Shaping a minibinder against a 2'-5' RNA ligase family protein

The target was a 2'-5' RNA ligase family protein from Microbacterium, possibly a single domain of it: MPEPRYGIFLRPDPTLAWAVTQITHALRAQFGLLSSAAFPPHVTIQGSLAITTSVEELEAAVDRAITARPPLLLINTGIRTPDPGIPIDVHTDERGEPNTELQRLAHAIFDAVLPLGVVGDDRLSPRTPQAFHAHLSLASHDLARRPDLYREVRDFVEGLPIVIPSRSFCDTVSLFEFHTERSWYDAWWETLTWRHLRSWTLR

The starting design was a minibinder of 72 residues: MSVKEEMEKDAKALEKSYKELKNSEKPDHKKAVKLVNKVLKKIEKYKDYPKELYKIQEEIYKIKLLIGGPSG

The predicted pose of the binder on its target:
């Protein structure tokens, strides 16, 4: 059983979160797609982090990084294509430029938690702003393993009578602990359990 | 060759490397990390063209979907 992993996420507002939940649960029911439904709707700031320190130290680092950071307005610019999964793109502002406050938040969290992480092979979350591209997944890892299903799944999502909001006011960052009986590099979604550790309100 | 043509060539080469990684029978985490590092070098090379970088940046996301953990 592998060691726990940690994630730091921006929480979509309840309206966007509910729309995403409906879609991911429909995909689970229709296609058996598990990975995007395995934990709550989110925008990843730092995902699947293996730490060399205590959880308390990780929590304190996140706490310091988000102090006095403002809430964010995310703009949904649609489902990005081509893509092996089905992500909603929320990276840019109304003018098509990268969202400045979102970039600053992501960078601050990366700088604070990167020293606490395992160096090398276990980390695929590069530093922002250069590599950060904000999105919210409707279908992810297990769909990416099934390119034969992609078109059918995509058509199904687009045919659902579910309105995805064009904007989301986001004021909450969350820290999660993850466990799986499988590999973190493969099939972790089949046995994923999670524990919400803490949320912070941006102000 | 123009900067835009260089970026397109580099993006195409990175996509080829991604496809080789994707088509292997078993996920190779070490090769994935090396490819991420290549993508990061190209992002730094073209940092003054932020709108054009999105095509190169997408390679990191695709690699994460292939062998990454719970990150969406």
């Amino acid at each position: 059983m592998p060691e726990p992993r940690y994630g730091i996420f921006l929480r979509p507002d309840p309206t966007l979160a509910w729309a995403v939940t409906q879609i991911t649960h429909a995909l689970r029911a229709q296609f058996g797609l598990l990975s995007s439904a395995a934990f709550p709707p989110h925008v990843t700031i730092q995902g699947s982090l293996a730490i060399t320190t205590s959880v308390e130290e990780l929590e304190a680092a996140v706490d310091r990084a988000i102090t006095a950071r403002p809430p964010l307005l995310l703009i949904n610019t649609g489902i990005r294509t081509p893509d092996p999964g089905i992500p909603i793109d929320v990276h840019t502002d109304e003018r098509g430029e990268p969202n400045t406050e979102l970039q600053r938040l992501a960078h601050a969290i990366f700088d604070a938690v990167l020293p606490l992480g395992v160096v090398g092979d276990d980390r695929l979350s590069p530093r922002t702003p250069q590599a950060f591209h904000a999105h919210l997944s409707l279908a992810s890892h297990d769909l990416a393993r099934r390119p034969d299903l992609y078109r059918e799944v995509r058509d199904f999502v687009e045919g659902l009578p579910i309105v995805i909001p064009s904007r989301s006011f986001c004021d909450t960052v969350s820290l999660f602990e993850f466990h799986t009986e499988r590999s973190w590099y493969d099939a972790w979604w089949e046995t994923l359990t999670w524990r919400h550790l803490r949320s912070w309100t941006l102000r | 060759m123009s900067v835009k043509e260089e970026m397109e060539k580099d993006a195409k080469a990175l996509e080829k490397s991604y496809k080789e990684l994707k088509n292997s029978e078993k996920p190779d985490h070490k090769k994935a990390v090396k490819l991420v590092n290549k993508v990061l070098k190209k992002i730094e090379k073209y940092k003054d063209y932020p709108k054009e970088l999105y095509k190169i940046q997408e390679e990191i996301y695709k690699i994460k979907l292939l062998i990454g953990g719970p990150s969406g």

The site combined an aromatic cluster of the target's Phe39, Phe178, Trp184 and Trp188, a loop around Leu124, and a surface including Pro84, His141 and Arg145. The binder approached with its second and third helices and a short tail. All structures and outcomes here reflect how a model saw the interface, and none came from a laboratory. Each candidate added one mutation to the incumbent, the best design up to that point, and was compared with it.

We began with valine in place of Ile67, a third-helix residue resting against the target's Leu124. The candidate came out ahead in the prediction and became the incumbent. Valine kept that contact, while the binder's Val33 shifted toward the target's Arg123. Perhaps the shorter side chain let the loop settle more comfortably.

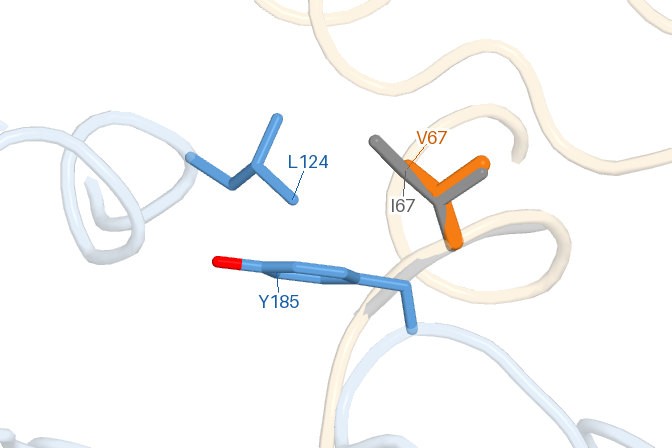
Valine in place of Ile67 near the target's Leu124 and Tyr185, with the old side chain gray, the new one orange and target residues blue. Here and below, any dashes link polar atoms that lie close in one sampled model; the description keeps to bonds found in a majority of the models.

Next door, tyrosine went in place of Leu66, whose backbone hydrogen-bonded to the target's Arg145. Predicted binding was much weaker. Tyrosine preserved the bond and leaned on Arg145, but the binder's Gln57 lost its hydrogen bond to the target's His133. The bulky ring may have nudged the helix out of position.

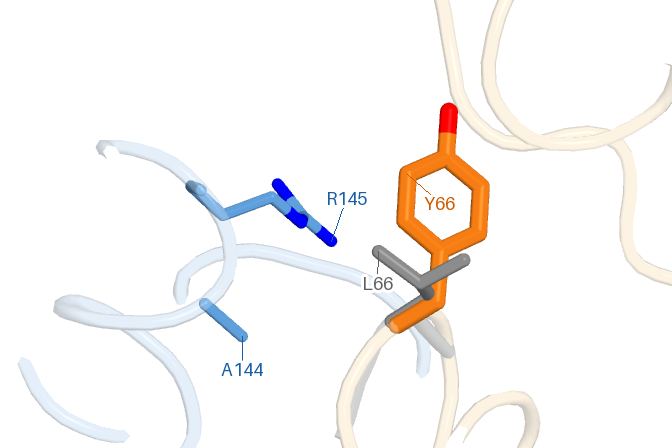
Tyrosine in place of Leu66, beside the target's Ala144 and Arg145.

In the tail, alanine was tried in place of Pro70, which nestled in the target's aromatic cluster. This was predicted to destabilize the complex greatly. Alanine still reached both tryptophans but lost Phe39 and Phe178. It probably filled the pocket less well, and it lacked the ring that stiffens proline's backbone.

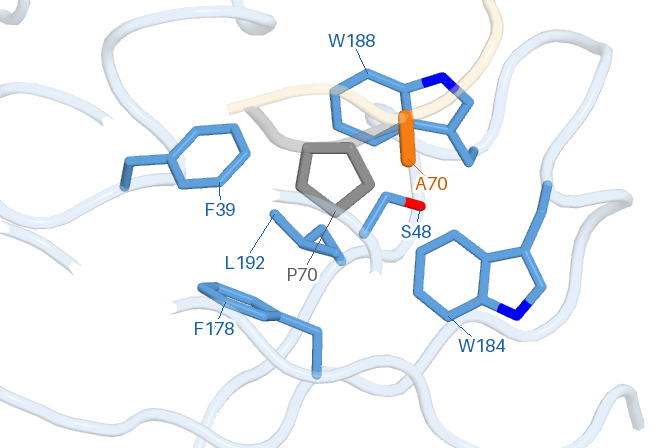
Alanine in place of Pro70, among the target's Phe39, Phe178, Trp184 and Trp188.

Then came lysine in place of Tyr18, a first-helix residue that only grazed the target's Pro84. The candidate fell far behind in the prediction. Lysine found no lasting partner, and the binder shifted, pulling its Ile43 away from the target's Gln130 and Ala131. So faint an original contact hardly explained the loss; tyrosine may have been supporting the binder's own fold.

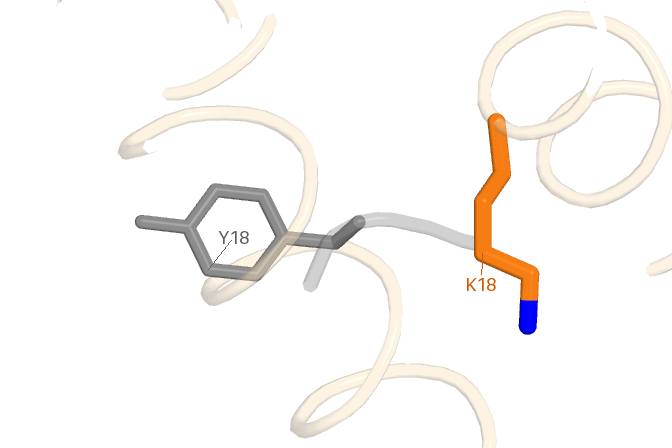
Lysine in place of Tyr18, with the old binder overlaid on the new pose and no target residue near enough to draw.

Back on the third helix, aspartate went in place of Glu58, which lay against the target's Pro82. Predicted binding was stronger, and this mutation joined Val67 in the incumbent. Aspartate formed a salt bridge with the target's Arg80. The charge was unchanged, so the shorter side chain presumably placed it better.

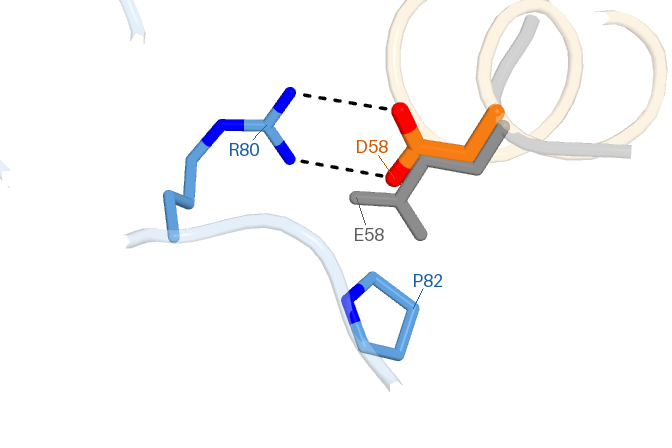
Aspartate in place of Glu58, with the target's Arg80 and Pro82.

Another candidate put methionine in place of Pro70, the occupant of the aromatic pocket. It came out behind in the prediction. Methionine touched the whole cluster and added contacts with the target's Ser48 and the backbone of Trp184. Reaching the pocket walls was evidently not enough, perhaps because a flexible chain costs more to immobilize than a ring.

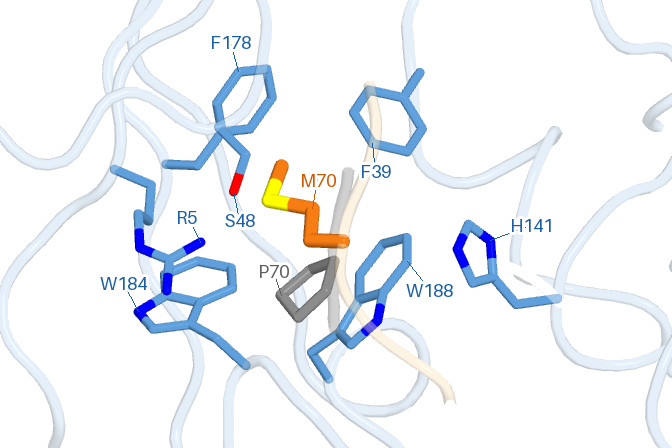
Methionine in place of Pro70 among the target's Phe39, Ser48, Phe178, Trp184 and Trp188, with the old binder overlaid on the new pose.

We then saw serine in place of Leu65, a third-helix residue that pressed against the target's Pro84, Ser140 and His141 and bonded to Arg145 through its backbone. Predicted binding dropped sharply. Serine merely brushed Pro84, His141 and Ala144. A small polar group likely left bare a surface that leucine had covered.

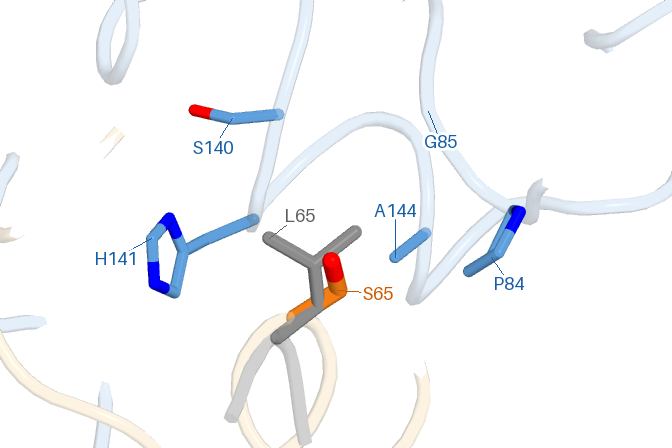
Serine in place of Leu65, facing the target's Pro84, Ser140, His141 and Ala144.

At the start of the tail, glutamate went in place of Gly68, whose backbone hydrogen-bonded to the target's His141 and Trp188. The mutation was predicted to be strongly destabilizing. Both bonds survived, and glutamate added one to the backbone of the target's Ser125. The cost may have come from crowding, or from a turn that glycine adopts more easily than other residues.

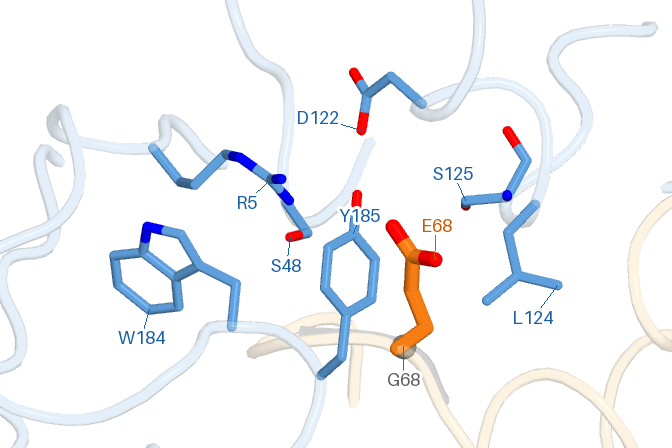
Glutamate in place of Gly68, near the target's Leu124, Ser125 and Trp184.

Leucine was tried in place of Pro70, again amid the target's aromatic rings. This candidate landed far behind in the prediction. The model could not place the binder with confidence, so there were no reliable contacts to interpret. Hydrophobicity alone apparently did not satisfy this pocket.

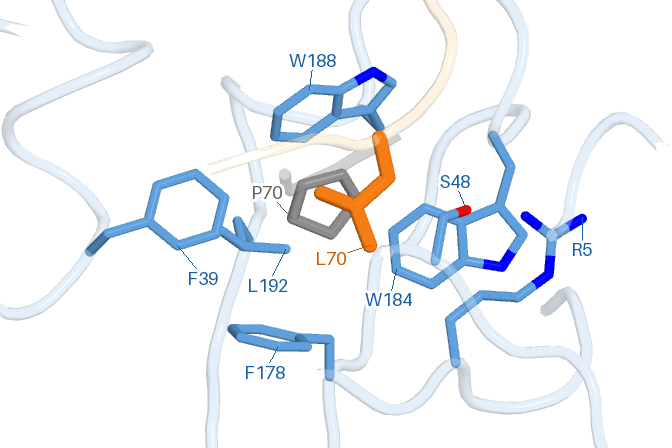
Leucine in place of Pro70, with the target's Phe39, Phe178, Trp184 and Trp188.

On the third helix, aspartate went in place of Lys64, which lay along the target's Leu124. Predicted binding was essentially unchanged, and the incumbent stayed. Aspartate gained a salt bridge with the target's Arg127 and a backbone hydrogen bond to His141, but let go of Leu124. The gains and the loss may have canceled.

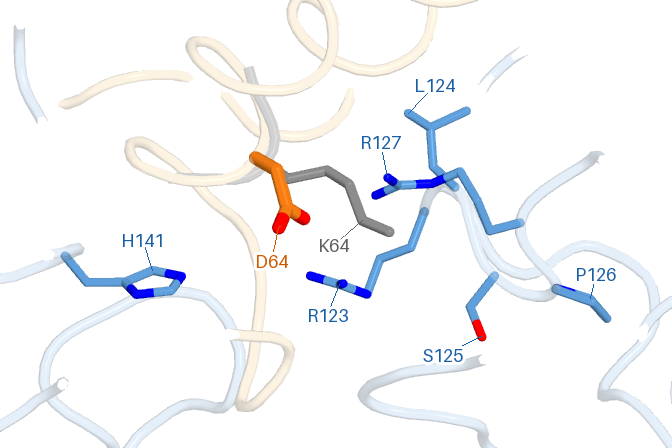
Aspartate in place of Lys64, near the target's Leu124, Arg127 and His141.

Next was tyrosine in place of Gly68, with its backbone bonds to the target's His141 and Trp188. Predicted binding was far weaker. The ring settled against the target's Leu124, and those bonds disappeared. Together with the glutamate result, this suggested that the turn had little tolerance for a sizable side chain.

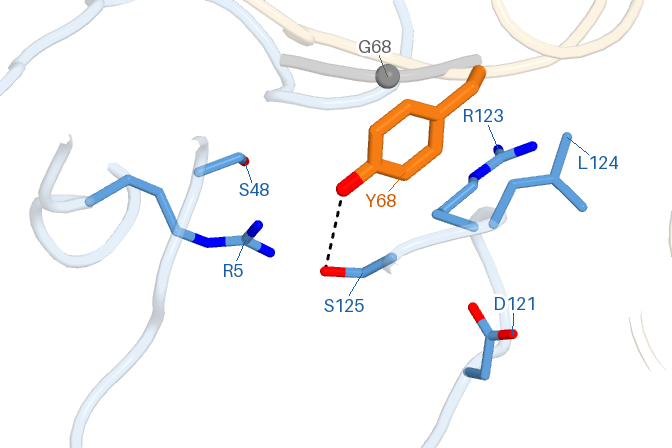
Tyrosine in place of Gly68, near the target's Arg123, Leu124 and Ser125.

On the second helix, tyrosine went in place of His29, which touched the target's Tyr185. The prediction came out about level, so the mutation was not kept. Tyrosine held on to Tyr185 and also reached the target's Asp186. Either ring seemed able to serve here.

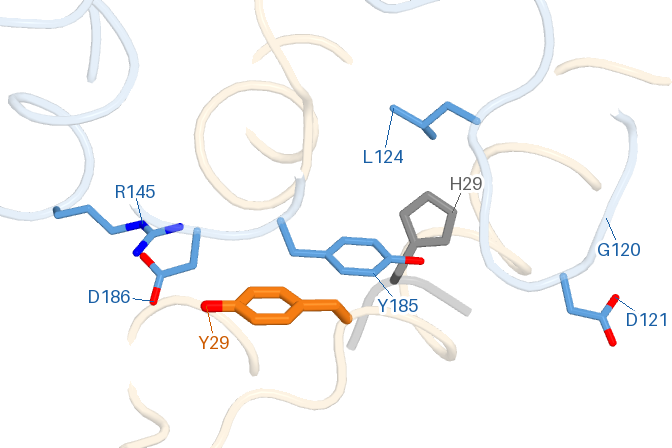
Tyrosine in place of His29, beside the target's Tyr185 and Asp186.

Then glutamate was tried in place of Lys64, the neighbor of the target's Leu124. It was predicted to stabilize the complex, and it entered the incumbent alongside Val67 and Asp58. Glutamate formed the salt bridge with the target's Arg127 while staying against Leu124. Its extra methylene probably let it do both jobs, where aspartate had traded one for the other.

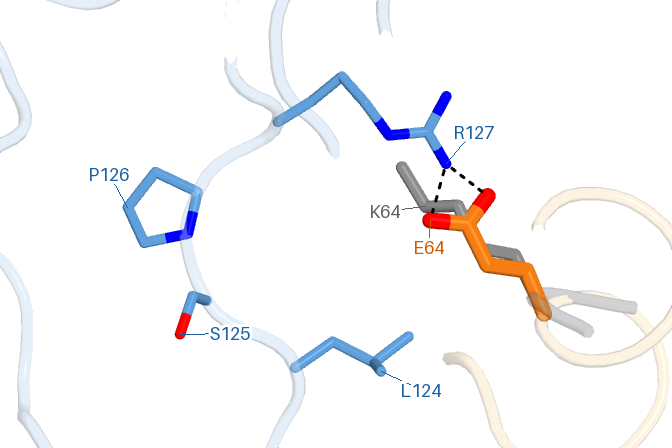
Glutamate in place of Lys64, with the target's Leu124 and Arg127.

In the tail, phenylalanine went in place of Pro70, which contacted the aromatic cluster and the backbone of the target's Ser48. Predicted binding hardly moved, and proline was retained. Phenylalanine engaged the same cluster and extended to the target's Arg5 and Leu192. Aromatic packing may have made up for proline's lost rigidity, as alanine, methionine and leucine apparently could not.

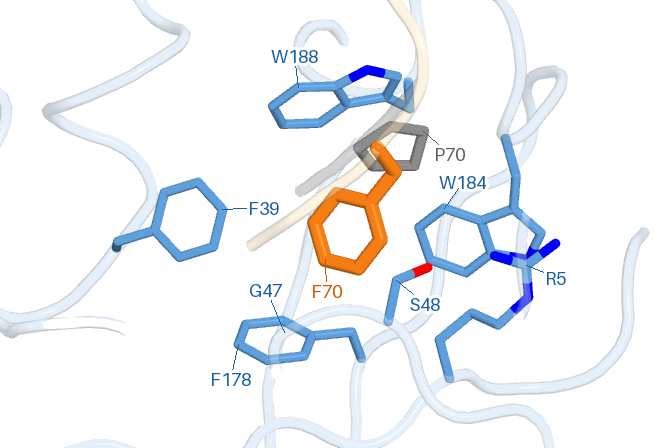
Phenylalanine in place of Pro70 among the target's Arg5, Phe39, Phe178, Trp184 and Trp188, with the old binder overlaid on the new pose.

Serine was then put in place of Gly69, whose backbone hydrogen-bonded to the target's His141 and to the backbone of Trp184. The candidate came out behind in the prediction. Serine kept the His141 bond and gained one to the target's Arg123, but the Trp184 bond vanished and the binder moved. Even a small side chain may have disturbed the tail's path.

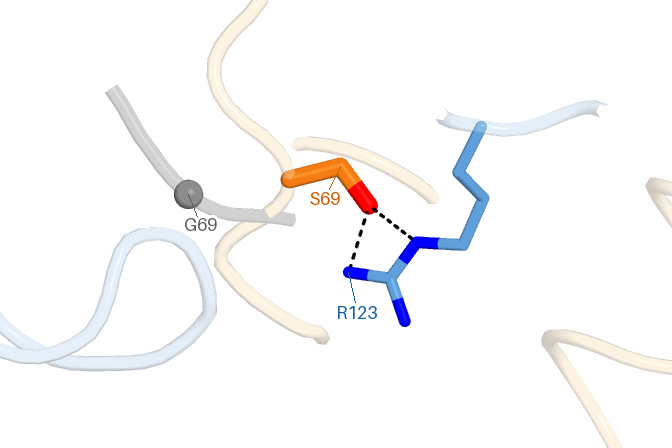
Serine in place of Gly69 beside the target's Arg123, with the old binder overlaid on the new pose.

The best design overall carried Asp58, Glu64 and Val67. It came out far ahead of the start in the prediction, with a confidently modelled interface: MSVKEEMEKDAKALEKSYKELKNSEKPDHKKAVKLVNKVLKKIEKYKDYPKELYKIQDEIYKIELLVGGPSG

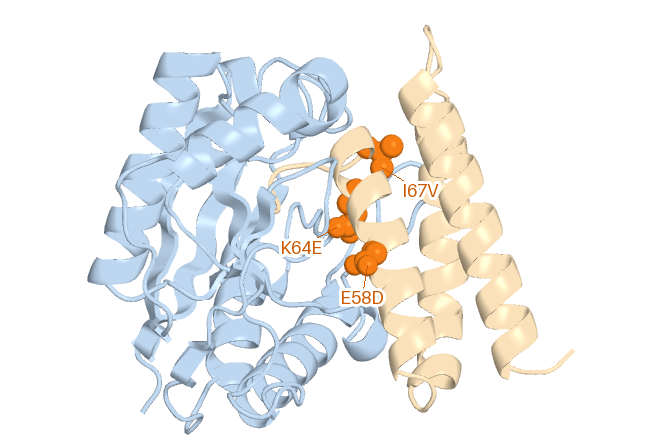
The final complex, with the target pale blue, the binder pale orange and the side chains that differ from the start as orange spheres.

So what did this target want? The predictions favored an interface carried by the binder's third helix and tail, with the second helix lying along the target's Leu124 loop. They favored acidic side chains of the appropriate length: aspartate at binder position 58 for the target's Arg80, and glutamate at 64 for Arg127 and Leu124. They preferred leucine at 65 to cover the surface around the target's Pro84 and His141, and compact valine at 67.

In the tail, the predictions favored glycines at 68 and 69, whose backbones did the bonding, followed by a ring at 70, proline or phenylalanine, for the target's aromatic pocket. They argued against alanine, methionine or leucine in that pocket, serine at 65, tyrosine at 66, and trading the binder's Tyr18 for lysine. Extra contacts alone were a poor guide, since several candidates gained them and still fell behind in the prediction.